The target is uL6, a protein of the large ribosomal subunit. Its binding site combines the exposed edge of a beta strand with neighboring helices and loops. The binder, a 79-residue miniprotein, pairs its third strand with that edge and lays its helix alongside.

Target sequence: MKQIVVNQTVKIPEGLTVTAKSRQVTVKGPRGVLKRSFKHLALDIRMVNPRLLKVEKWFGTKKELAAVRTVCSHIENMLKGVTKGFLYKMRAVYAHFPINCVTTENNSVIEVRNFLGEKYIRRVRMAPGVTVTNSTKQKDELIVEGNSIEDVSRSAASPTVRPQ

Starting binder: PRVIKITVEPRPHPDGTATVDFVATFDNGDKLRLRVEAEFVNPDPDESPAENRRMARKFARDLKLLGRGFLQTLIDQLQ

Backbone model:
């Protein structure tokens, strides 16, 4: 059954500033500013008032209507990112081969050495605004931090391979 | 070596954090257990239990993507 309209709202906590125009959303908060474009989606994003954002689609396909919920979830993540921030920790708890992870290039790159005992050095570059450091509490632990959950969670997926 | 199996063990926690373990098994019998954890930099200590459960579940979903992507990227770079 096709629906005439599907919409969902996102409440904006006090202390945050959100703007939405042309499917581009800007969120400003204590930790900084996040901007994200949803122009690839054929839906409407607008501010009803300074405290309420609405995402809607009229006469959409099943896939297009599902995107309304997804966009709202992304915007809610942006709100949490500029207030609380996201911190991820990664480490090898157990390995049959010694792994060595080193941060380089001013906390923007992870070098993974001795992966599977091989000589190749793997390099993973962080997204802009995402930092990576070695944990001071755990030798083989990496700390990845940022305001955008998508940028933080996706940073480890774009490695660069370097021979040693 | 080639990976033959990846086991994923998500654990959302009541305090609003989450842990996911990945166990990669290779065709030569070697194993790697990768642990990924998520939390807020500036958590709200007075946050409701319901919101903590919601965020823990969301973190667990996101950690599954992060850890699987990290492992797959490293594995794909093996010759």
């Amino acid at each position: 059954m096709k629906q005439i309209v599907v919409n969902q709202t996102v409440k904006i906590p006090e202390g945050l500033t959100v703007t939405a125009k042309s499917r581009q959303v800007t969120v400003k908060g204590p930790r900084g500013v996040l901007k994200r474009s949803f122009k690839h989606l054929a839906l409407d994003i607008r501010m009803v008032n300074p405290r309420l954002l609405k995402v809607e689609k009229w006469f959409g396909t099943k896939k297009e209507l599902a995107a309304v919920r997804t966009v709202c979830s992304h915007i809610e993540n942006m709100l949490k990112g500029v207030t609380k921030g996201f911190l991820y920790k990664m480490r090898a708890v157990y390995a049959h081969f010694p792994i060595n992870c080193v941060t380089t290039e001013n906390n923007s790159v992870i070098e993974v050495r001795n992966f599977l005992g091989e000589k190749y050095i793997r390099r993973v570059r962080m997204a802009p605004g995402v930092t990576v450091t070695n944990s001071t509490k755990q030798k083989d632990e990496l700390i990845v931090e940022g305001n955008s959950i998508e940028d933080v969670s996706r940073s480890a997926a774009s490695p660069t391979v370097r021979p040693q | 070596p080639r990976v033959i199996k990846i086991t994923v063990e998500p654990r959302p926690h009541p305090d609003g954090t989450a842990t996911v373990d990945f166990v990669a098994t290779f065709d030569n019998g070697d194993k790697l257990r990768l642990r990924v954890e998520a939390e807020f930099v500036n958590p709200d200590p007075d946050e409701s239990p319901a919101e903590n459960r919601r965020m823990a579940r969301k973190f667990a979903r996101d950690l599954k993507l992060l850890g699987r992507g990290f492992l797959q990227t490293l594995i794909d770079q093996l010759q």

All structures and binding effects described here are computed rather than measured. Each variant is made from, and compared with, the best design so far, called the reference. At first, that is the starting binder.

The first mutation is Leu74 to Asp, in the binder's helix, where the leucine rests against target Val112, Phe115 and Arg122. This variant is predicted to bind far more weakly. The model cannot place it on the target with any confidence. The likely reason is that a charged carboxylate is costly to bury against valine and phenylalanine, even with an arginine nearby.

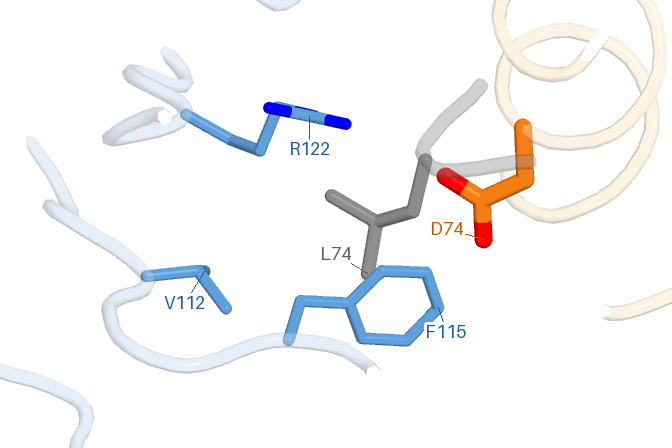
Leu74 to Asp, overlaid on the reference pose, with the old side chain in gray, the new one in orange and target Val112, Phe115 and Arg122 in blue. Each close-up shows one of several predicted models, with close polar atoms joined by dashes; the description keeps to bonds found in a majority of the models.

The next variant combines Arg33 to Ala and Leu63 to Ala. Arg33, on the pairing strand, touches target Val93 and Tyr94 and forms backbone hydrogen bonds with them, while Leu63 reaches from the helix to target Tyr88. The pair is computed to be favorable, and this becomes the reference. Ala33 keeps the backbone bonds, and Ala63 still meets Tyr88, now joined by binder Val36 and Phe59. Less bulk may let the binder settle around that ring, though neither mutation can be credited alone.

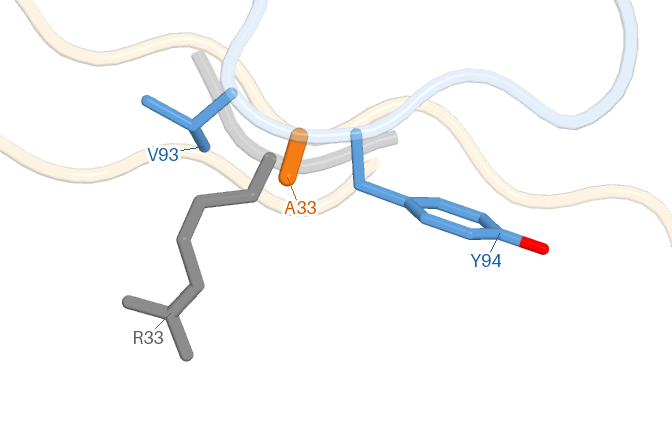
Arg33 to Ala, beside target Val93 and Tyr94.

Asp44 to Leu comes with Phe70 to Lys. Asp44, in a loop, only grazes target Lys84, and the helix's Phe70 sits among target Met90, Ile110, Val112, Val124 and Ala156. By the model, this variant is much less likely to bind. The binder shifts, with Leu44 against Lys84 and Lys70 against target Arg162. Taking the ring out of its hydrophobic pocket is the probable cause, although both mutations could contribute.

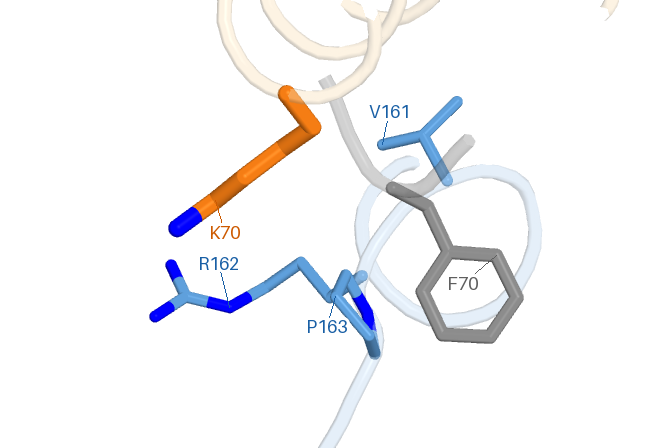
Phe70 to Lys near target Val161, Arg162 and Pro163, with the reference binder overlaid on the new pose.

Lys31 to Met changes a strand residue that leans on target Tyr94. Predicted binding is about the same, so the reference stays. Methionine keeps that contact and makes a backbone hydrogen bond with target His96, suggesting that the lysine's charge matters little.

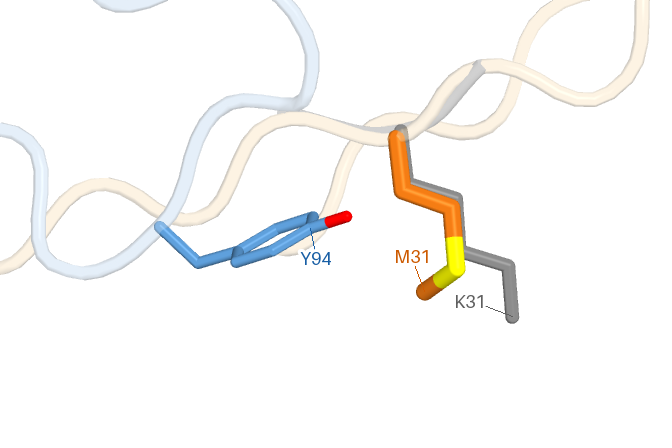
Lys31 to Met, next to target Tyr94.

Asp30 to Thr is paired with Lys58 to Ala. Asp30 touches target His96 from the start of the strand, and Lys58 hydrogen-bonds from the helix to target Ser73 and Asn77. Together they are computed to be neutral and are not kept. Thr30 adds a contact with target Phe97, while Ala58 gives up the hydrogen bonds. Either the effects cancel or both are small.

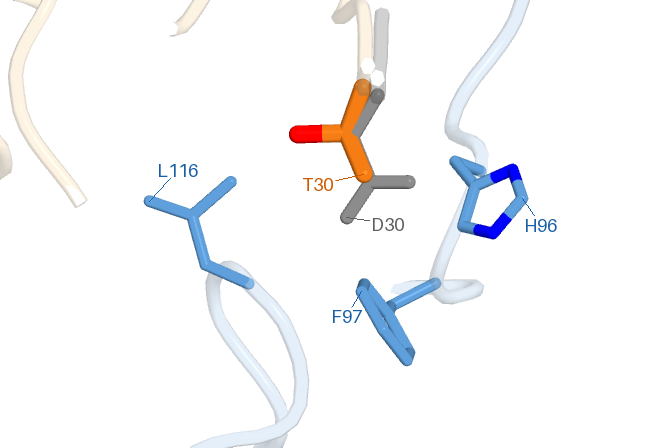
Asp30 to Thr, with target His96, Phe97 and Leu116.

Arg35 to Glu and Glu39 to Lys reverse two charges on the strand. Arg35 lies near the similarly charged target Arg91, while Glu39 touches target Leu87 and forms a salt bridge with target Lys89. The model sees little difference, and the reference stands. Glu35 gains a salt bridge with Arg91, but Lys39 now faces the positive Lys89. One attraction seems to be traded for another, with backbone pairing intact at both positions.

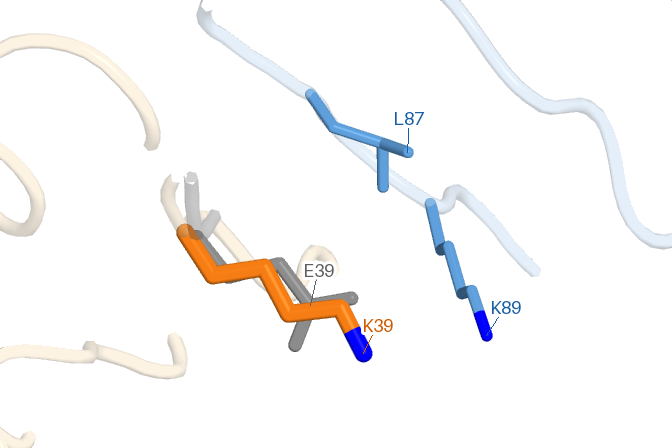
Glu39 to Lys, opposite target Leu87 and Lys89.

In the helix, Asp62 to Ser alters a residue that hydrogen-bonds to target Tyr88 and touches target Ile149 and Ser153. The variant is predicted to bind more tightly and becomes the reference, carrying both earlier alanines. Serine retains the hydrogen bond and the Ile149 contact, and binder Leu66 now also reaches target Val144 and Ser155. A small, neutral hydroxyl probably satisfies the tyrosine without the cost of partly burying a charge.

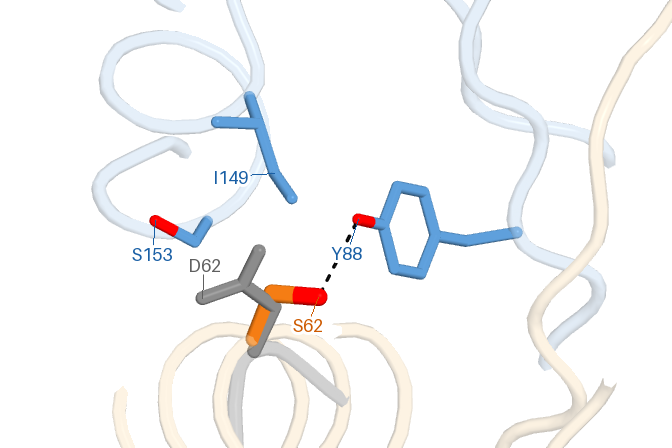
Asp62 to Ser, among target Tyr88, Ile149 and Ser153.

Asn42 to Asp sits in the loop after the strand, where the asparagine lies against target Lys84 and shares a backbone hydrogen bond with it. Computed binding hardly moves, and the mutation is set aside. The backbone bond survives, but the aspartate forms no salt bridge with the lysine, which may be why its charge adds nothing.

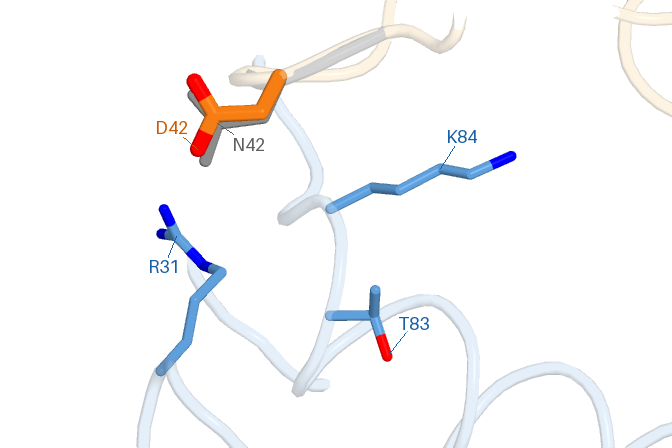
Asn42 to Asp, near target Arg31, Thr83 and Lys84.

Phe40 to Leu replaces the ring at the strand's end, which contacts target Lys80, Lys84 and Phe86. The variant is about as likely to bind, by the model, so Phe40 stays. Leucine reaches the same residues, and a smaller hydrophobic side chain appears sufficient.

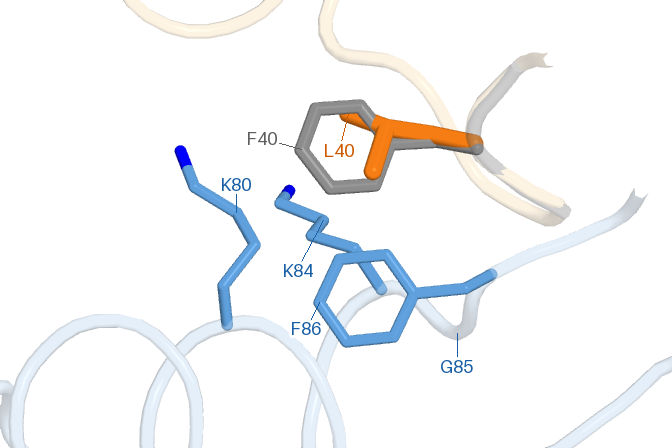
Phe40 to Leu, against target Lys80, Lys84 and Phe86.

Gln77 to Leu changes the end of the helix, where glutamine touches target Arg122 and hydrogen-bonds with it and with the backbone of target Arg123. The mutation is computed to be neutral and is not adopted. Leucine loses those bonds but lies against target Val112, Arg113, Asn114 and Arg122, so broader packing may compensate.

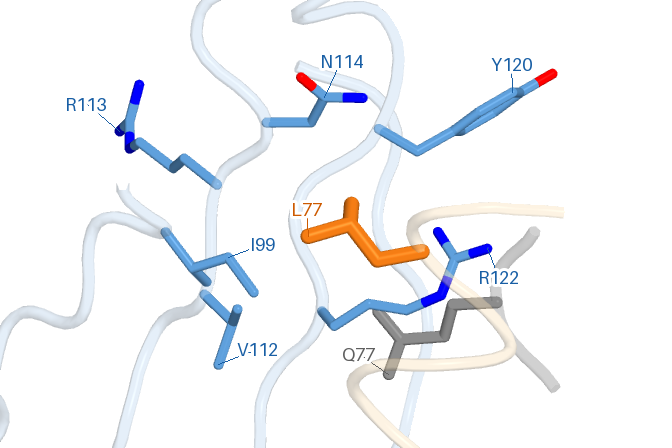
Gln77 to Leu near target Val112, Arg113, Asn114 and Arg122, with the reference binder overlaid on the new pose.

Leu65 to Gln puts a polar group where the helix meets target Ser153. Predicted binding holds steady, as does the reference. Glutamine keeps the contact and adds a hydrogen bond to the serine, perhaps merely replacing one that water would supply.

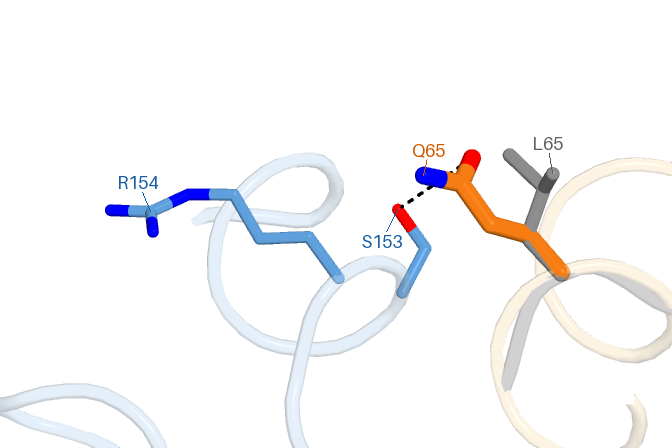
Leu65 to Gln, beside target Ser153 and Arg154.

Leu32 to Tyr is combined with Leu74 to Ile. On the strand, Leu32 touches target Ala95 and Phe115, while Leu74 meets target Val112, Phe115, Arg122 and Val124. The model rates binding as essentially unchanged, and both leucines stay. Tyr32 extends to target Ala92 and Ile99, whereas Ile74 keeps Phe115 and Arg122 but loses the valines. Compared with the earlier aspartate, this suggests that hydrophobic character matters more than exact shape at position 74.

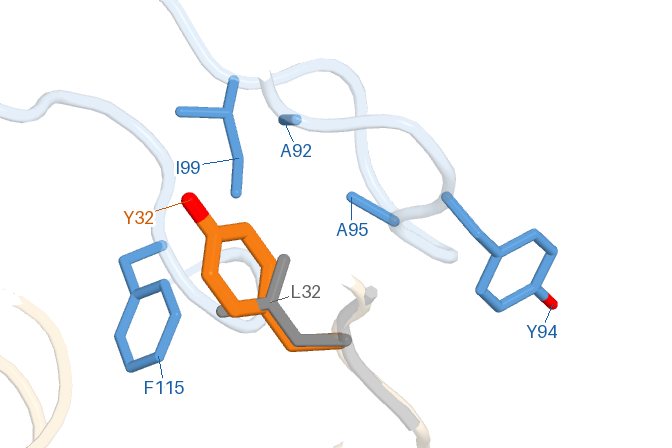
Leu32 to Tyr, among target Ala92, Tyr94, Ala95, Ile99 and Phe115.

Another variant joins Phe70 to Asp with Gln79 to Gly. Phe70 occupies the pocket around target Met90 and Val124, and the terminal Gln79 touches target Tyr120. The combination is computed to be strongly unfavorable. The binder moves, and neither new residue holds a stable contact with the target. Again the mutations are not separated, but both variants with a charge at position 70 fare badly, which points to the loss of hydrophobic packing.

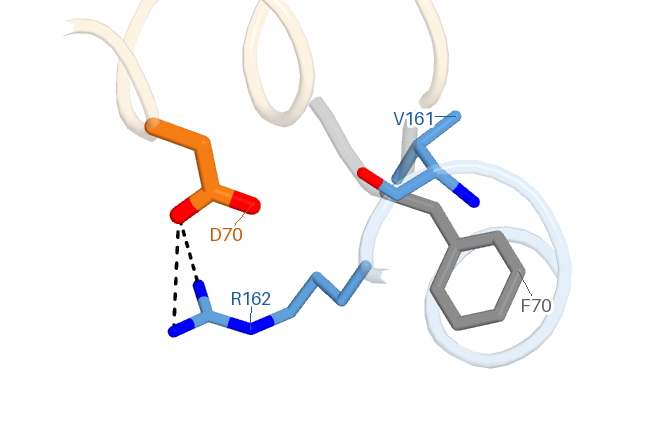
Phe70 to Asp near target Val161 and Arg162, with the reference binder overlaid on the new pose.

Phe40 to Leu returns alongside Gln77 to Ala. Phe40 contacts target Lys80, Lys84 and Phe86, and Gln77 bonds to target Arg122 and Arg123. No clear change in binding is predicted, and neither mutation is kept. Leu40 retains its partners, while Ala77 instead makes a backbone hydrogen bond to target Asn114. The glutamine side chain looks dispensable.

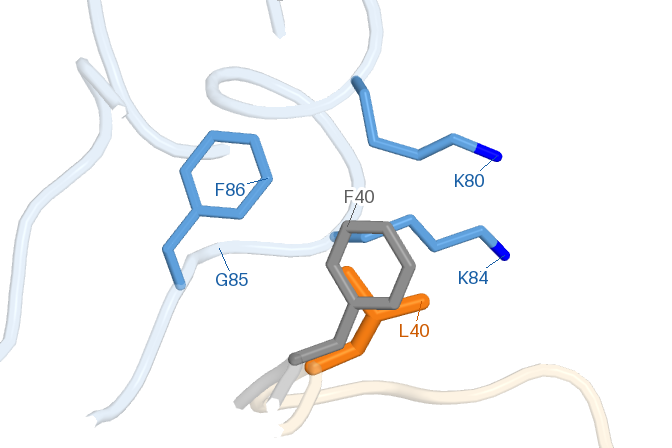
Phe40 to Leu, with target Lys80, Lys84, Gly85 and Phe86.

Ala33 to Ile and Glu39 to Ser both fall on the strand, where Ala33 touches target Tyr94 and Glu39 touches target Leu87. Modelled binding is level with the reference, which remains in place. Ile33 adds contact with target Val93, and Ser39 no longer rests on Leu87. Both keep their backbone hydrogen bonds, which probably matter more here than the side chains.

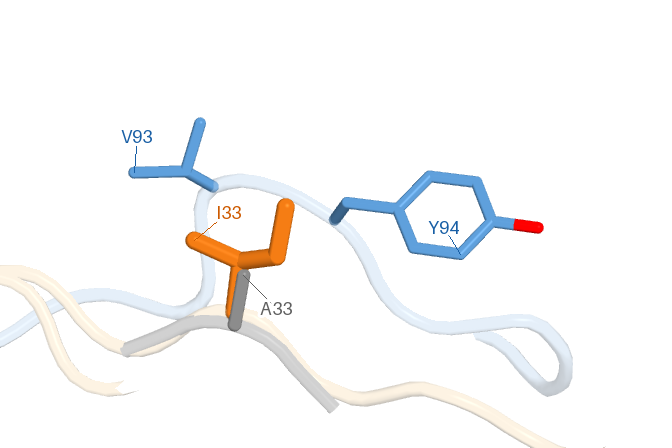
Ala33 to Ile, opposite target Val93 and Tyr94.

Leu78 to Trp enlarges a residue in the binder's tail that lies against target Phe115 and Leu116. The computed effect is negligible, and leucine stays. Tryptophan instead contacts target Glu118 and Arg122, hydrogen-bonding to the glutamate in what looks like an even exchange.

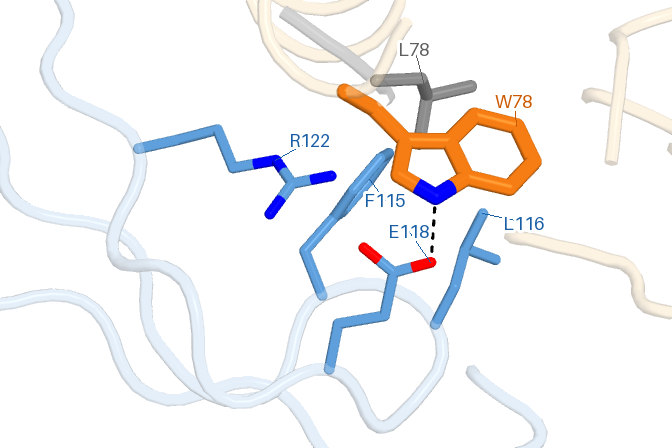
Leu78 to Trp, with target Phe115, Leu116, Glu118 and Arg122.

Phe40 to Leu is also paired with Leu65 to Arg. Phe40 sits against target Lys80, Lys84 and Phe86, and Leu65 against target Ser153. The variant is predicted to bind about as tightly, leaving the reference unchanged. Leu40 again keeps its neighbors. Arg65 forms a salt bridge with target Glu150 but also approaches target Arg154, so repulsion may offset the attraction.

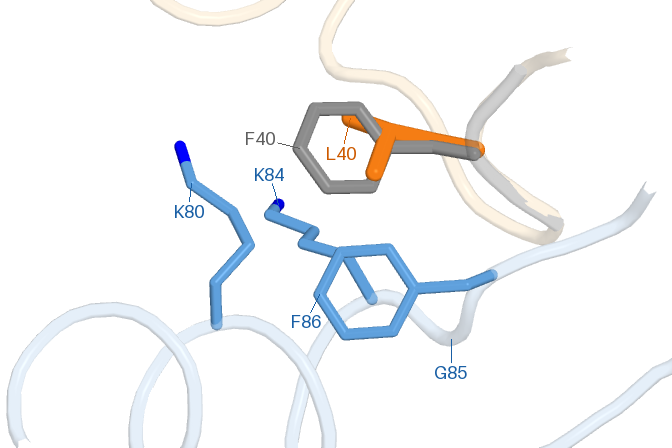
Phe40 to Leu, beside target Lys80, Lys84 and Phe86.

Gln77 to Tyr puts an aromatic ring where glutamine bonds to target Arg122 and Arg123. By the model, binding is about equally likely, and the mutation is not carried forward. Tyrosine spreads over target Val112, Arg113, Asn114 and Arg122 and hydrogen-bonds to the Asn114 backbone. With leucine and alanine also tolerated, this position seems to have little preference.

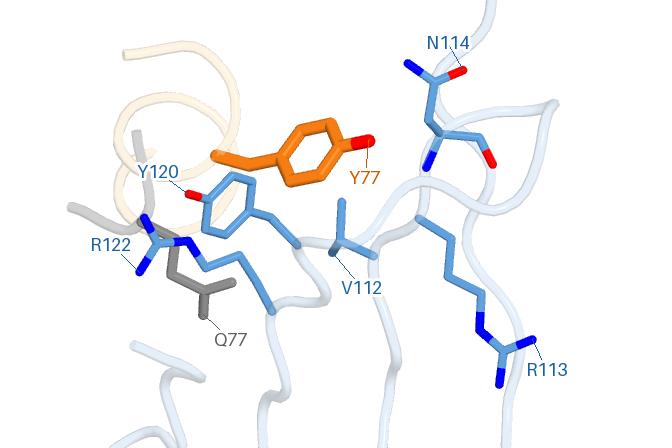
Gln77 to Tyr near target Val112, Arg113, Asn114 and Arg122, with the reference binder overlaid on the new pose.

The best design overall carries Arg33 to Ala, Asp62 to Ser and Leu63 to Ala, and it is predicted to bind far more tightly than the starting binder, with a confidently modelled interface.

Final binder: PRVIKITVEPRPHPDGTATVDFVATFDNGDKLALRVEAEFVNPDPDESPAENRRMARKFARSAKLLGRGFLQTLIDQLQ

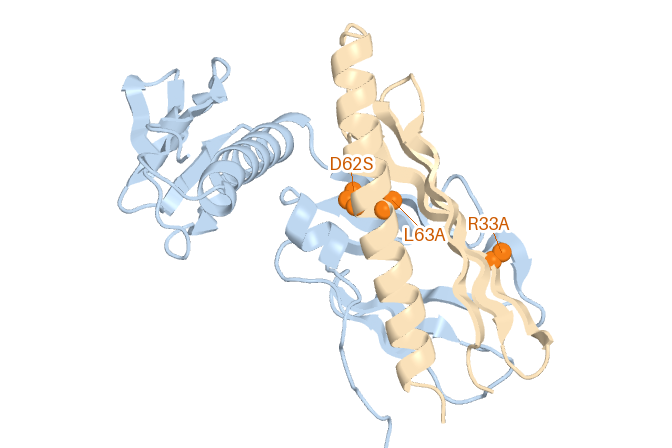
The final complex, with the target in pale blue, the binder in pale orange and the side chains that differ from the start as orange spheres.

Against this target, the predictions favor a binder that pairs a strand with the exposed edge and anchors a helix beside it. Binder positions 33, 35, 37 and 39 supply backbone hydrogen bonds along target Leu87 to Tyr94, and those tested accept varied side chains. The helix appears to need hydrophobic anchors: phenylalanine at 70 for the pocket around target Met90 and Val124, and leucine or isoleucine at 74 against target Phe115. Around target Tyr88, the model prefers a small, neutral hydrogen-bonding residue at 62, and it favors alanine at 63 when introduced with alanine at 33.

Elsewhere there is more freedom. Binder position 40 takes phenylalanine or leucine, and new contacts at 65, 77 and 78 bring no predicted gain. The main thing to avoid is a charge at 70 or 74, since every variant with one is predicted to bind far more weakly. New salt bridges are also expected to offer little when the same variant brings like charges together.